Mutating a minibinder against a PD(D/E)XK endonuclease domain-containing protein

The target was a PD(D/E)XK endonuclease domain-containing protein from Alphaproteobacteria.

Target sequence: MPTIRNARGSDLIVTNDDESVFFGVQSKGFSKRYAVPLGMDLASLRSEWWVITIQANSDNPTCYVLRLGEVRELATQDKNGGRWWLEPKMYDRDEFREAWDRIRNAQC

Starting minibinder sequence: QDDFAALAYVLRPFAALQKEALGPDGRFLASAPSSATARYTDPDGRRHELVATREGDALVVREFDLDRPRRVARARAVLRRSRSSATFVLRLR

The predicted pose of the binder on its target:
Amino acid sequence: MPTIRNARGSDLIVTNDDESVFFGVQSKGFSKRYAVPLGMDLASLRSEWWVITIQANSDNPTCYVLRLGEVRELATQDKNGGRWWLEPKMYDRDEFREAWDRIRNAQC
Amino acid sequence: QDDFAALAYVLRPFAALQKEALGPDGRFLASAPSSATARYTDPDGRRHELVATREGDALVVREFDLDRPRRVARARAVLRRSRSSATFVLRLR
Repeated sequence: MPTIRNARGSDLIVTNDDESVFFGVQSKGFSKRYAVPLGMDLASLRSEWWVITIQANSDNPTCYVLRLGEVRELATQDKNGGRWWLEPKMYDRDEFREAWDRIRNAQC
Repeated sequence: QDDFAALAYVLRPFAALQKEALGPDGRFLASAPSSATARYTDPDGRRHELVATREGDALVVREFDLDRPRRVARARAVLRRSRSSATFVLRLR
């Protein structure tokens, strides 16, 4: 399969040393402030948390932390009922920017 | 140590590190370098270097504080591909 250089990502299970904490993260990295391709079916998206990183090749990347529900709610579909996208204007917001404490607070 | 404080430092540059080490199927590239690096500056202005090294079936991430006079490695994370899925397990230290 060919490598997708502009939309790199993995589905992560994050845990700690004593395995007292488990949560899923979808990590998406981009070199610039791009829209995130979400595919054809929002119901098939899985990870509880989404981390979107822009300027990923730079010395100071920016991460945005969203819940799955927020990704689905803020997504927009192509005009012809095709692919879903999360546009930068929807994820590049103060409430998501470097909001790692949202994940921490959810584990309480 | 607070495991979640480490998450930002691992995941912020992680996209660059995974781009260099992983193929489209999530396997480590046979031709990938034995290590990859990324740098970041934390909110306090301290500069850090993350070094990801391939060690067997894992990618081990160590952190160095660039503002310290001695290069002291701190183990931050181990990334390993699940045998049963395309999912990675990221164990924070």

All structures and binding changes described here came from a computational model, and none was measured.

The first mutant carried Q18T, which seemed to leave predicted affinity intact. Gln18, in the binder's first helix, had hydrogen bonded to target Ser10, whereas the shorter threonine found no lasting partner. Elsewhere, binder Leu92 gained a backbone hydrogen bond with target Asp17, while binder Arg12 and Thr87 lost some contact. The Ser10 bond was apparently dispensable or compensated for. The starting design remained the current lead.

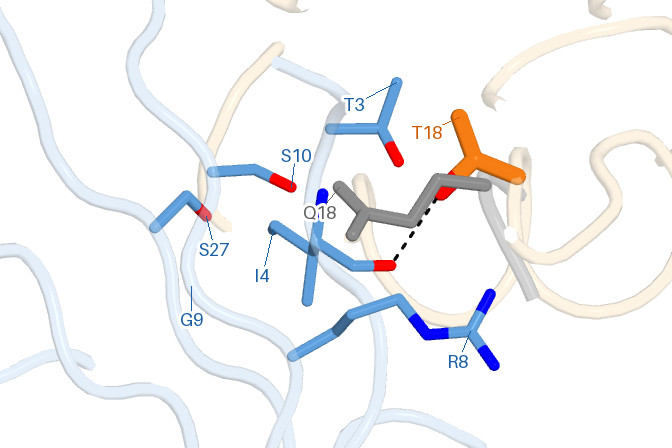
Q18T near target Ser10 and Ser27, with the old side chain in gray, the new one in orange and target residues in blue. Throughout, dashed lines are the polar contacts of just the one model drawn; the text goes by what most predictions agree on, which may be fewer bonds.

With D3N, L7N and T87R installed, the mutant was predicted to be an inferior binder. Binder Asp3 had hydrogen bonded to target Asn16, Leu7 had rested against target Phe23, Trp100 and Ile103, and Thr87 had lain along target Asp11, Leu12 and Ile13. A polar amide probably suited Leu7's hydrophobic patch poorly, but the mutant could not be placed reliably, and no single mutation could be blamed.

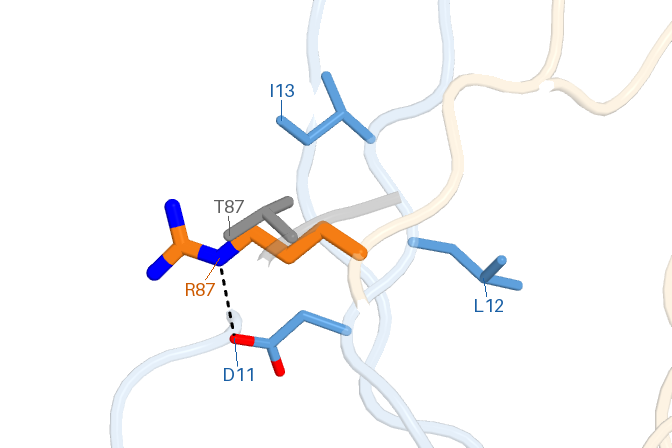
T87R beside target Asp11, Leu12 and Ile13.

With D2E, A8L and L90F in place, computed binding fell. In the current lead, Asp2 formed a salt bridge with target Arg104, Ala8 touched target Trp100, and Leu90 met target Val14. Each mutation kept the residue's general chemistry but added bulk, so crowding was plausible, although the mutant's position was too uncertain to show where.

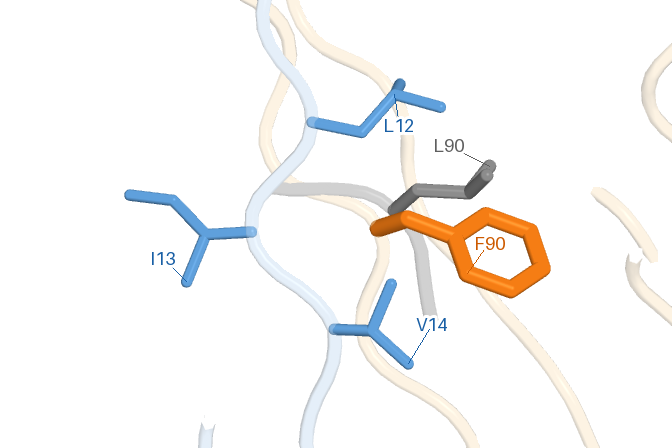
L90F beside target Leu12, Ile13 and Val14.

K19W seemed to diminish modelled affinity. Lys19, in the binder's first helix, had only grazed target Arg5, Arg8 and Asn57. A large, rigid indole may have fitted badly among these polar residues, though no dependable structure emerged to support that reading.

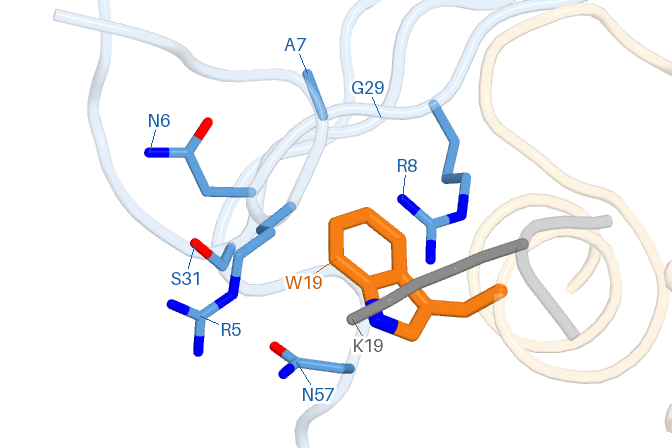
K19W among target Arg5, Arg8, Gly29 and Asn57.

With R93H installed, the mutant was predicted to be an equivalent binder. The binder's terminal arginine had made only glancing contact with target Asp17, and histidine formed a hydrogen bond to it. Meanwhile, binder Arg91 stopped packing against target Glu19. A hydrogen bond at a flexible chain end may be worth little because water competes for both partners. The mutation was not kept.

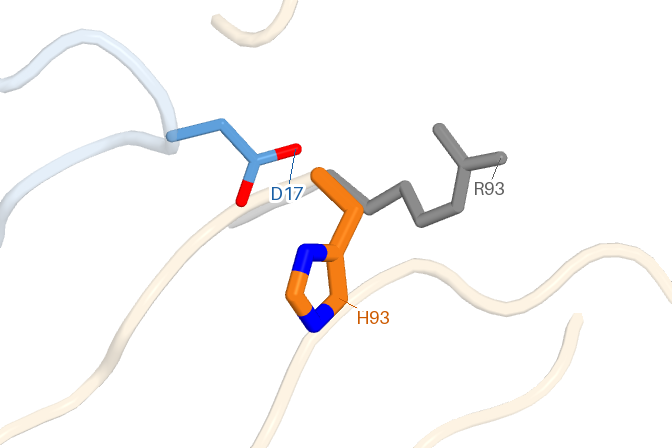
R93H next to target Asp17.

With R39A, F88V and R91M in place, predicted binding dropped. Binder Arg39 had scarcely reached the target, but Phe88 had leaned on target Leu12, and Arg91 had made a salt bridge with target Glu19 and a hydrogen bond to the backbone of target Asn16. Losing either the ring or a charge could have mattered, and the mutant had no well-defined binding mode to help distinguish them.

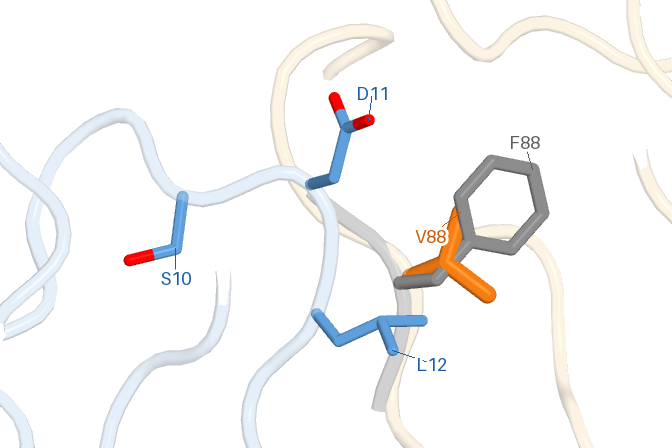
F88V near target Ser10, Asp11 and Leu12.

F88I, on its own, appeared to weaken predicted affinity. Besides covering target Leu12, binder Phe88 had made backbone hydrogen bonds with target Asp11 and Ile13. Isoleucine can make the same backbone bonds, yet the mutant found no convincing placement. Hydrophobicity alone was perhaps insufficient here, with the ring's size or flat shape helping to seat the segment.

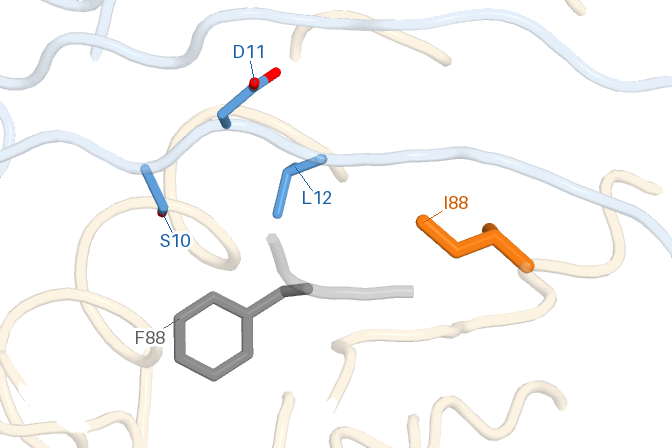
F88I laid onto the earlier design's pose, with target Ser10, Asp11 and Leu12.

With D3N, V89T and L92A installed, the mutant was expected to be a far poorer binder. Binder Asp3 had bonded to target Asn16, and Val89 had just brushed target Ile13 and Thr15. Binder Leu92 had packed against target Val14 while pairing its backbone with Thr15. Trimming that leucine may have loosened the end of the strand, but with simultaneous mutations and no trustworthy complex, the cause stayed open.

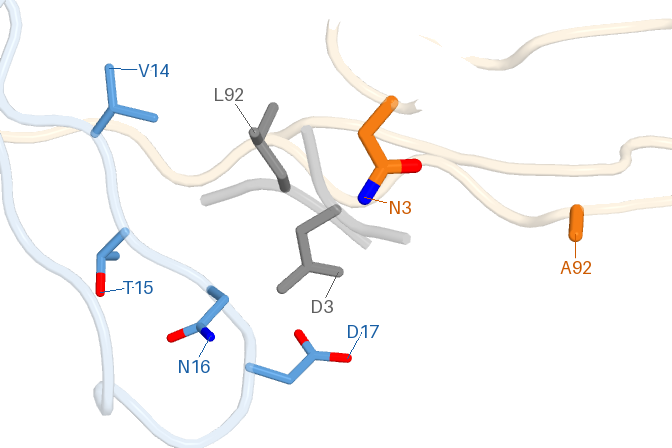
L92A and D3N laid onto the earlier design's pose, with target Val14, Thr15, Asn16 and Asp17.

With A15S, T87S and L90P in place, modelled binding declined. Binder Ala15 had sat against target Gly29, Thr87 had touched the target strand around Leu12, and Leu90 had made backbone hydrogen bonds with target Ile13 and Thr15. The mutant's contacts could not be assigned, but proline was a natural suspect because it lacks the amide hydrogen used in strand pairing.

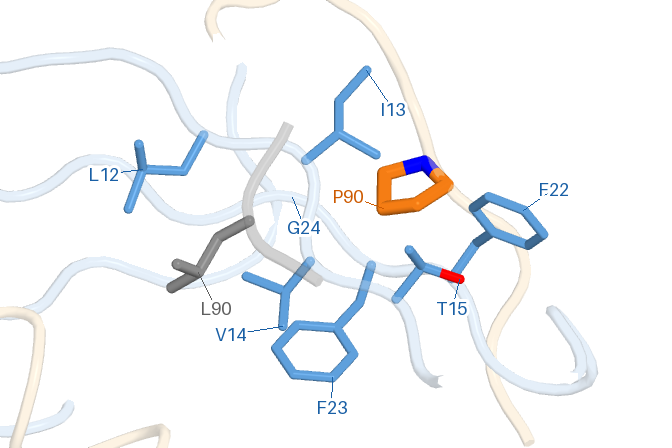
L90P from the triple mutant, laid onto the earlier design's pose near target Ile13, Val14 and Thr15.

L90P alone seemed to diminish computed affinity, and again no reliable complex was obtained. This mutant showed that the proline sufficed for a predicted loss, probably by interrupting the pairing with target Ile13 and Thr15. It did not show whether the two serines had been harmless. The starting design was still the current lead.

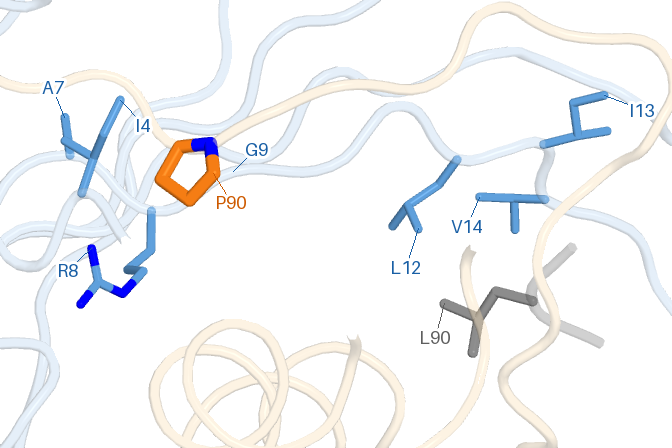
L90P alone, laid onto the earlier design's pose near target Leu12, Ile13 and Val14.

With L11V installed, the mutant was predicted to be a superior binder. Leu11, in the binder's first helix, had packed against target Trp100, and valine kept that contact while adding target Val51. Binder Phe14 gained contact with target Asp11, and binder Arg39 formed a salt bridge with target Asp59. In exchange, binder Asp3 let go of target Asn16, and binder Arg12 lost its hydrogen bond to the backbone of target Pro61. That a smaller side chain gained a neighbor suggested that the helix had settled more snugly. This mutant became the current lead.

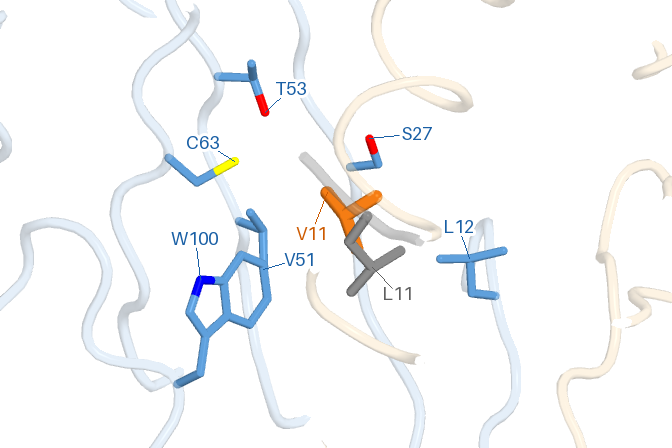
L11V among target Leu12, Val51, Thr53 and Trp100.

With F14D in place on that background, predicted binding fell sharply. Phe14, one helical turn from binder Val11, had covered target Asp11, Leu12 and Ser27. The mutant could not be positioned with confidence. Aspartate presumably cost the aromatic packing and also brought a negative charge close to target Asp11.

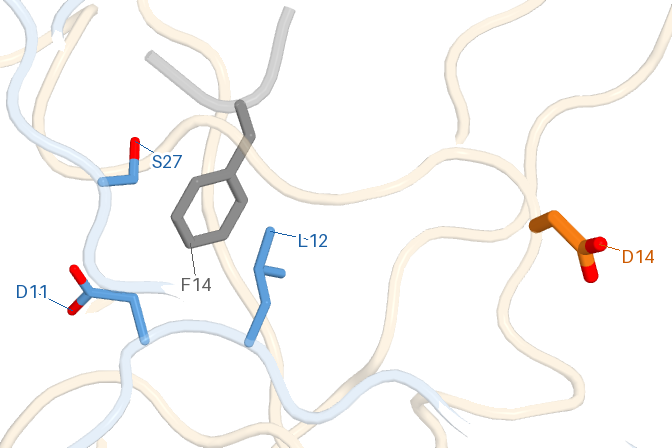
F14D laid onto the earlier design's pose, with target Asp11, Leu12 and Ser27.

L92P seemed to reduce modelled affinity greatly. Binder Leu92 had contributed both side-chain packing against target Val14 and a backbone hydrogen bond with target Thr15. Proline likely compromised both, although the new contacts were unresolved. The result echoed L90P on the same strand and was consistent with the large loss in the mutant containing L92A.

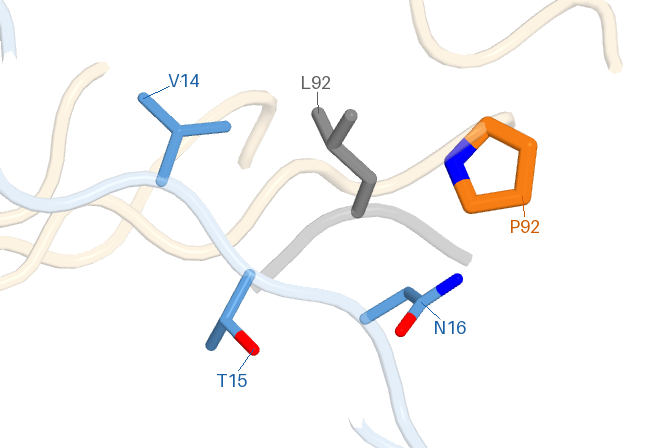
L92P laid onto the earlier design's pose, with target Val14, Thr15 and Asn16.

With K19N installed, the mutant was computed to be a better binder. In the current lead, Lys19 lay against target Gly29. Asparagine instead packed against target Phe30 and hydrogen bonded to target Asn57, while binder Leu7 lost touch with target Ile103. Taken with K19W, this suggested a site better suited to a compact polar group than to a long charged chain or a bulky ring. K19N joined L11V in the current lead.

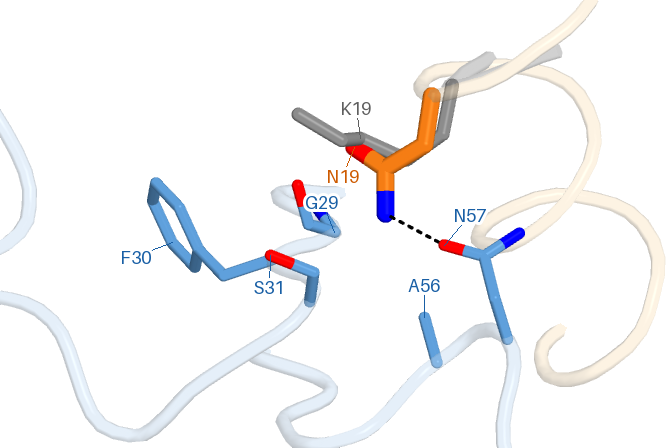
K19N among target Gly29, Phe30, Ser31, Ala56 and Asn57.

With L7N in place, expected binding dropped steeply. Binder Leu7 had nestled against target Phe23 and Trp100, but asparagine held no consistent contact. A salt bridge gained between binder Arg91 and target Glu19 did not make up the loss. Asparagine resembles leucine in shape, so its polarity was the likely problem beside these aromatic rings. Previously seen only in combination, L7N was now unfavorable by itself and was discarded.

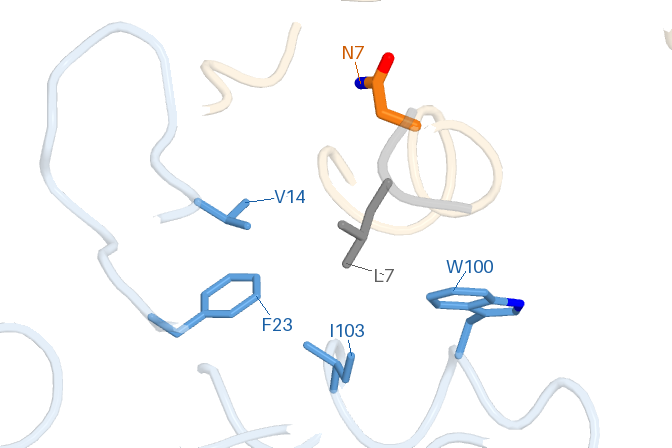
L7N facing target Val14, Phe23, Trp100 and Ile103.

A8P, A21M and S31D together seemed to enhance predicted affinity. Binder Pro8 touched target Trp100 as alanine had, and binder positions 21 and 31 had no persistent target contact before or after. The binder shifted, however: its Phe4 gained contact with target Val14, Asn16 and Val21 and left Arg104, and its Arg12 withdrew from target Pro61 and Cys63. Proline is often tolerated near the start of a helix and may have redirected the preceding residues, but the contacts did not reveal which mutation was responsible. All three were kept.

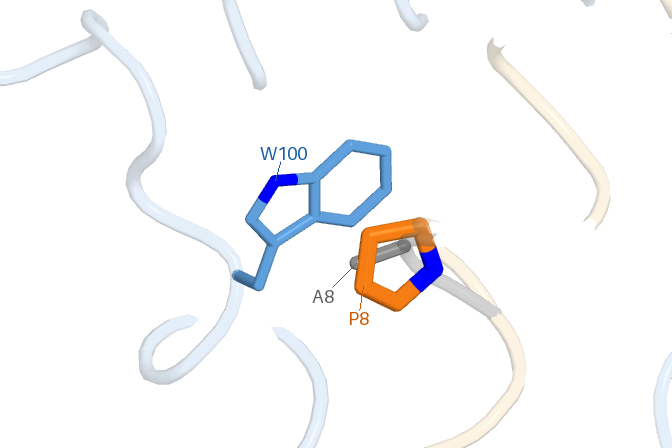
A8P against target Trp100.

That mutant was the best design overall, carrying A8P, L11V, K19N, A21M and S31D. It was predicted to bind far better than the starting design, with a confidently modelled interface.

Final sequence: QDDFAALPYVVRPFAALQNEMLGPDGRFLADAPSSATARYTDPDGRRHELVATREGDALVVREFDLDRPRRVARARAVLRRSRSSATFVLRLR

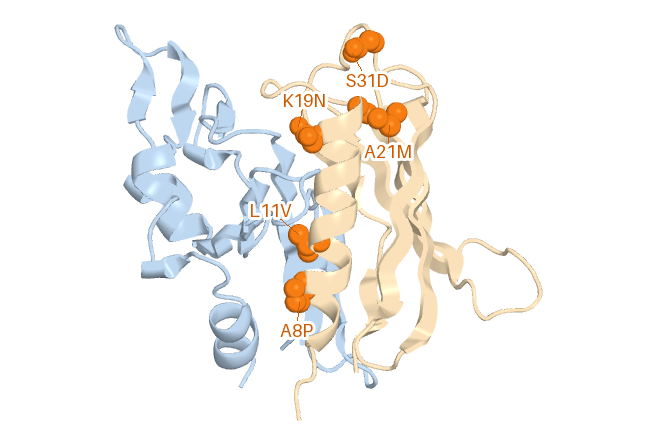
The whole final complex, with the target in pale blue, the binder in pale orange and side chains that differ from the start as orange spheres.

The predictions favored a binder that held this target with both a helix and a strand. On the helix and the loop before it, hydrophobic side chains carried the interface: Phe4 and Leu7 around target Phe23, Pro8 and Val11 at target Trp100, and Phe14 over target Leu12. Valine was preferred to leucine at position 11. Polar binder residues bordered this patch, with Arg12 pairing with target Glu98, Gln18 bonding to target Ser27, and a small amide at position 19 reaching target Asn57 and the backbone of Ser31.

On the strand, the predictions favored keeping binder Leu90 and Leu92, their backbones paired along target Ile13 to Thr15 and their side chains against target Leu12 and Val14. Between them, binder Arg91 met target Glu19. Phenylalanine was preferred to isoleucine at position 88, although it was not among the final contacts. The changes to avoid, by these predictions, were polar or charged replacements at positions 7 and 14, a bulky ring at 19, and proline at 90 or 92.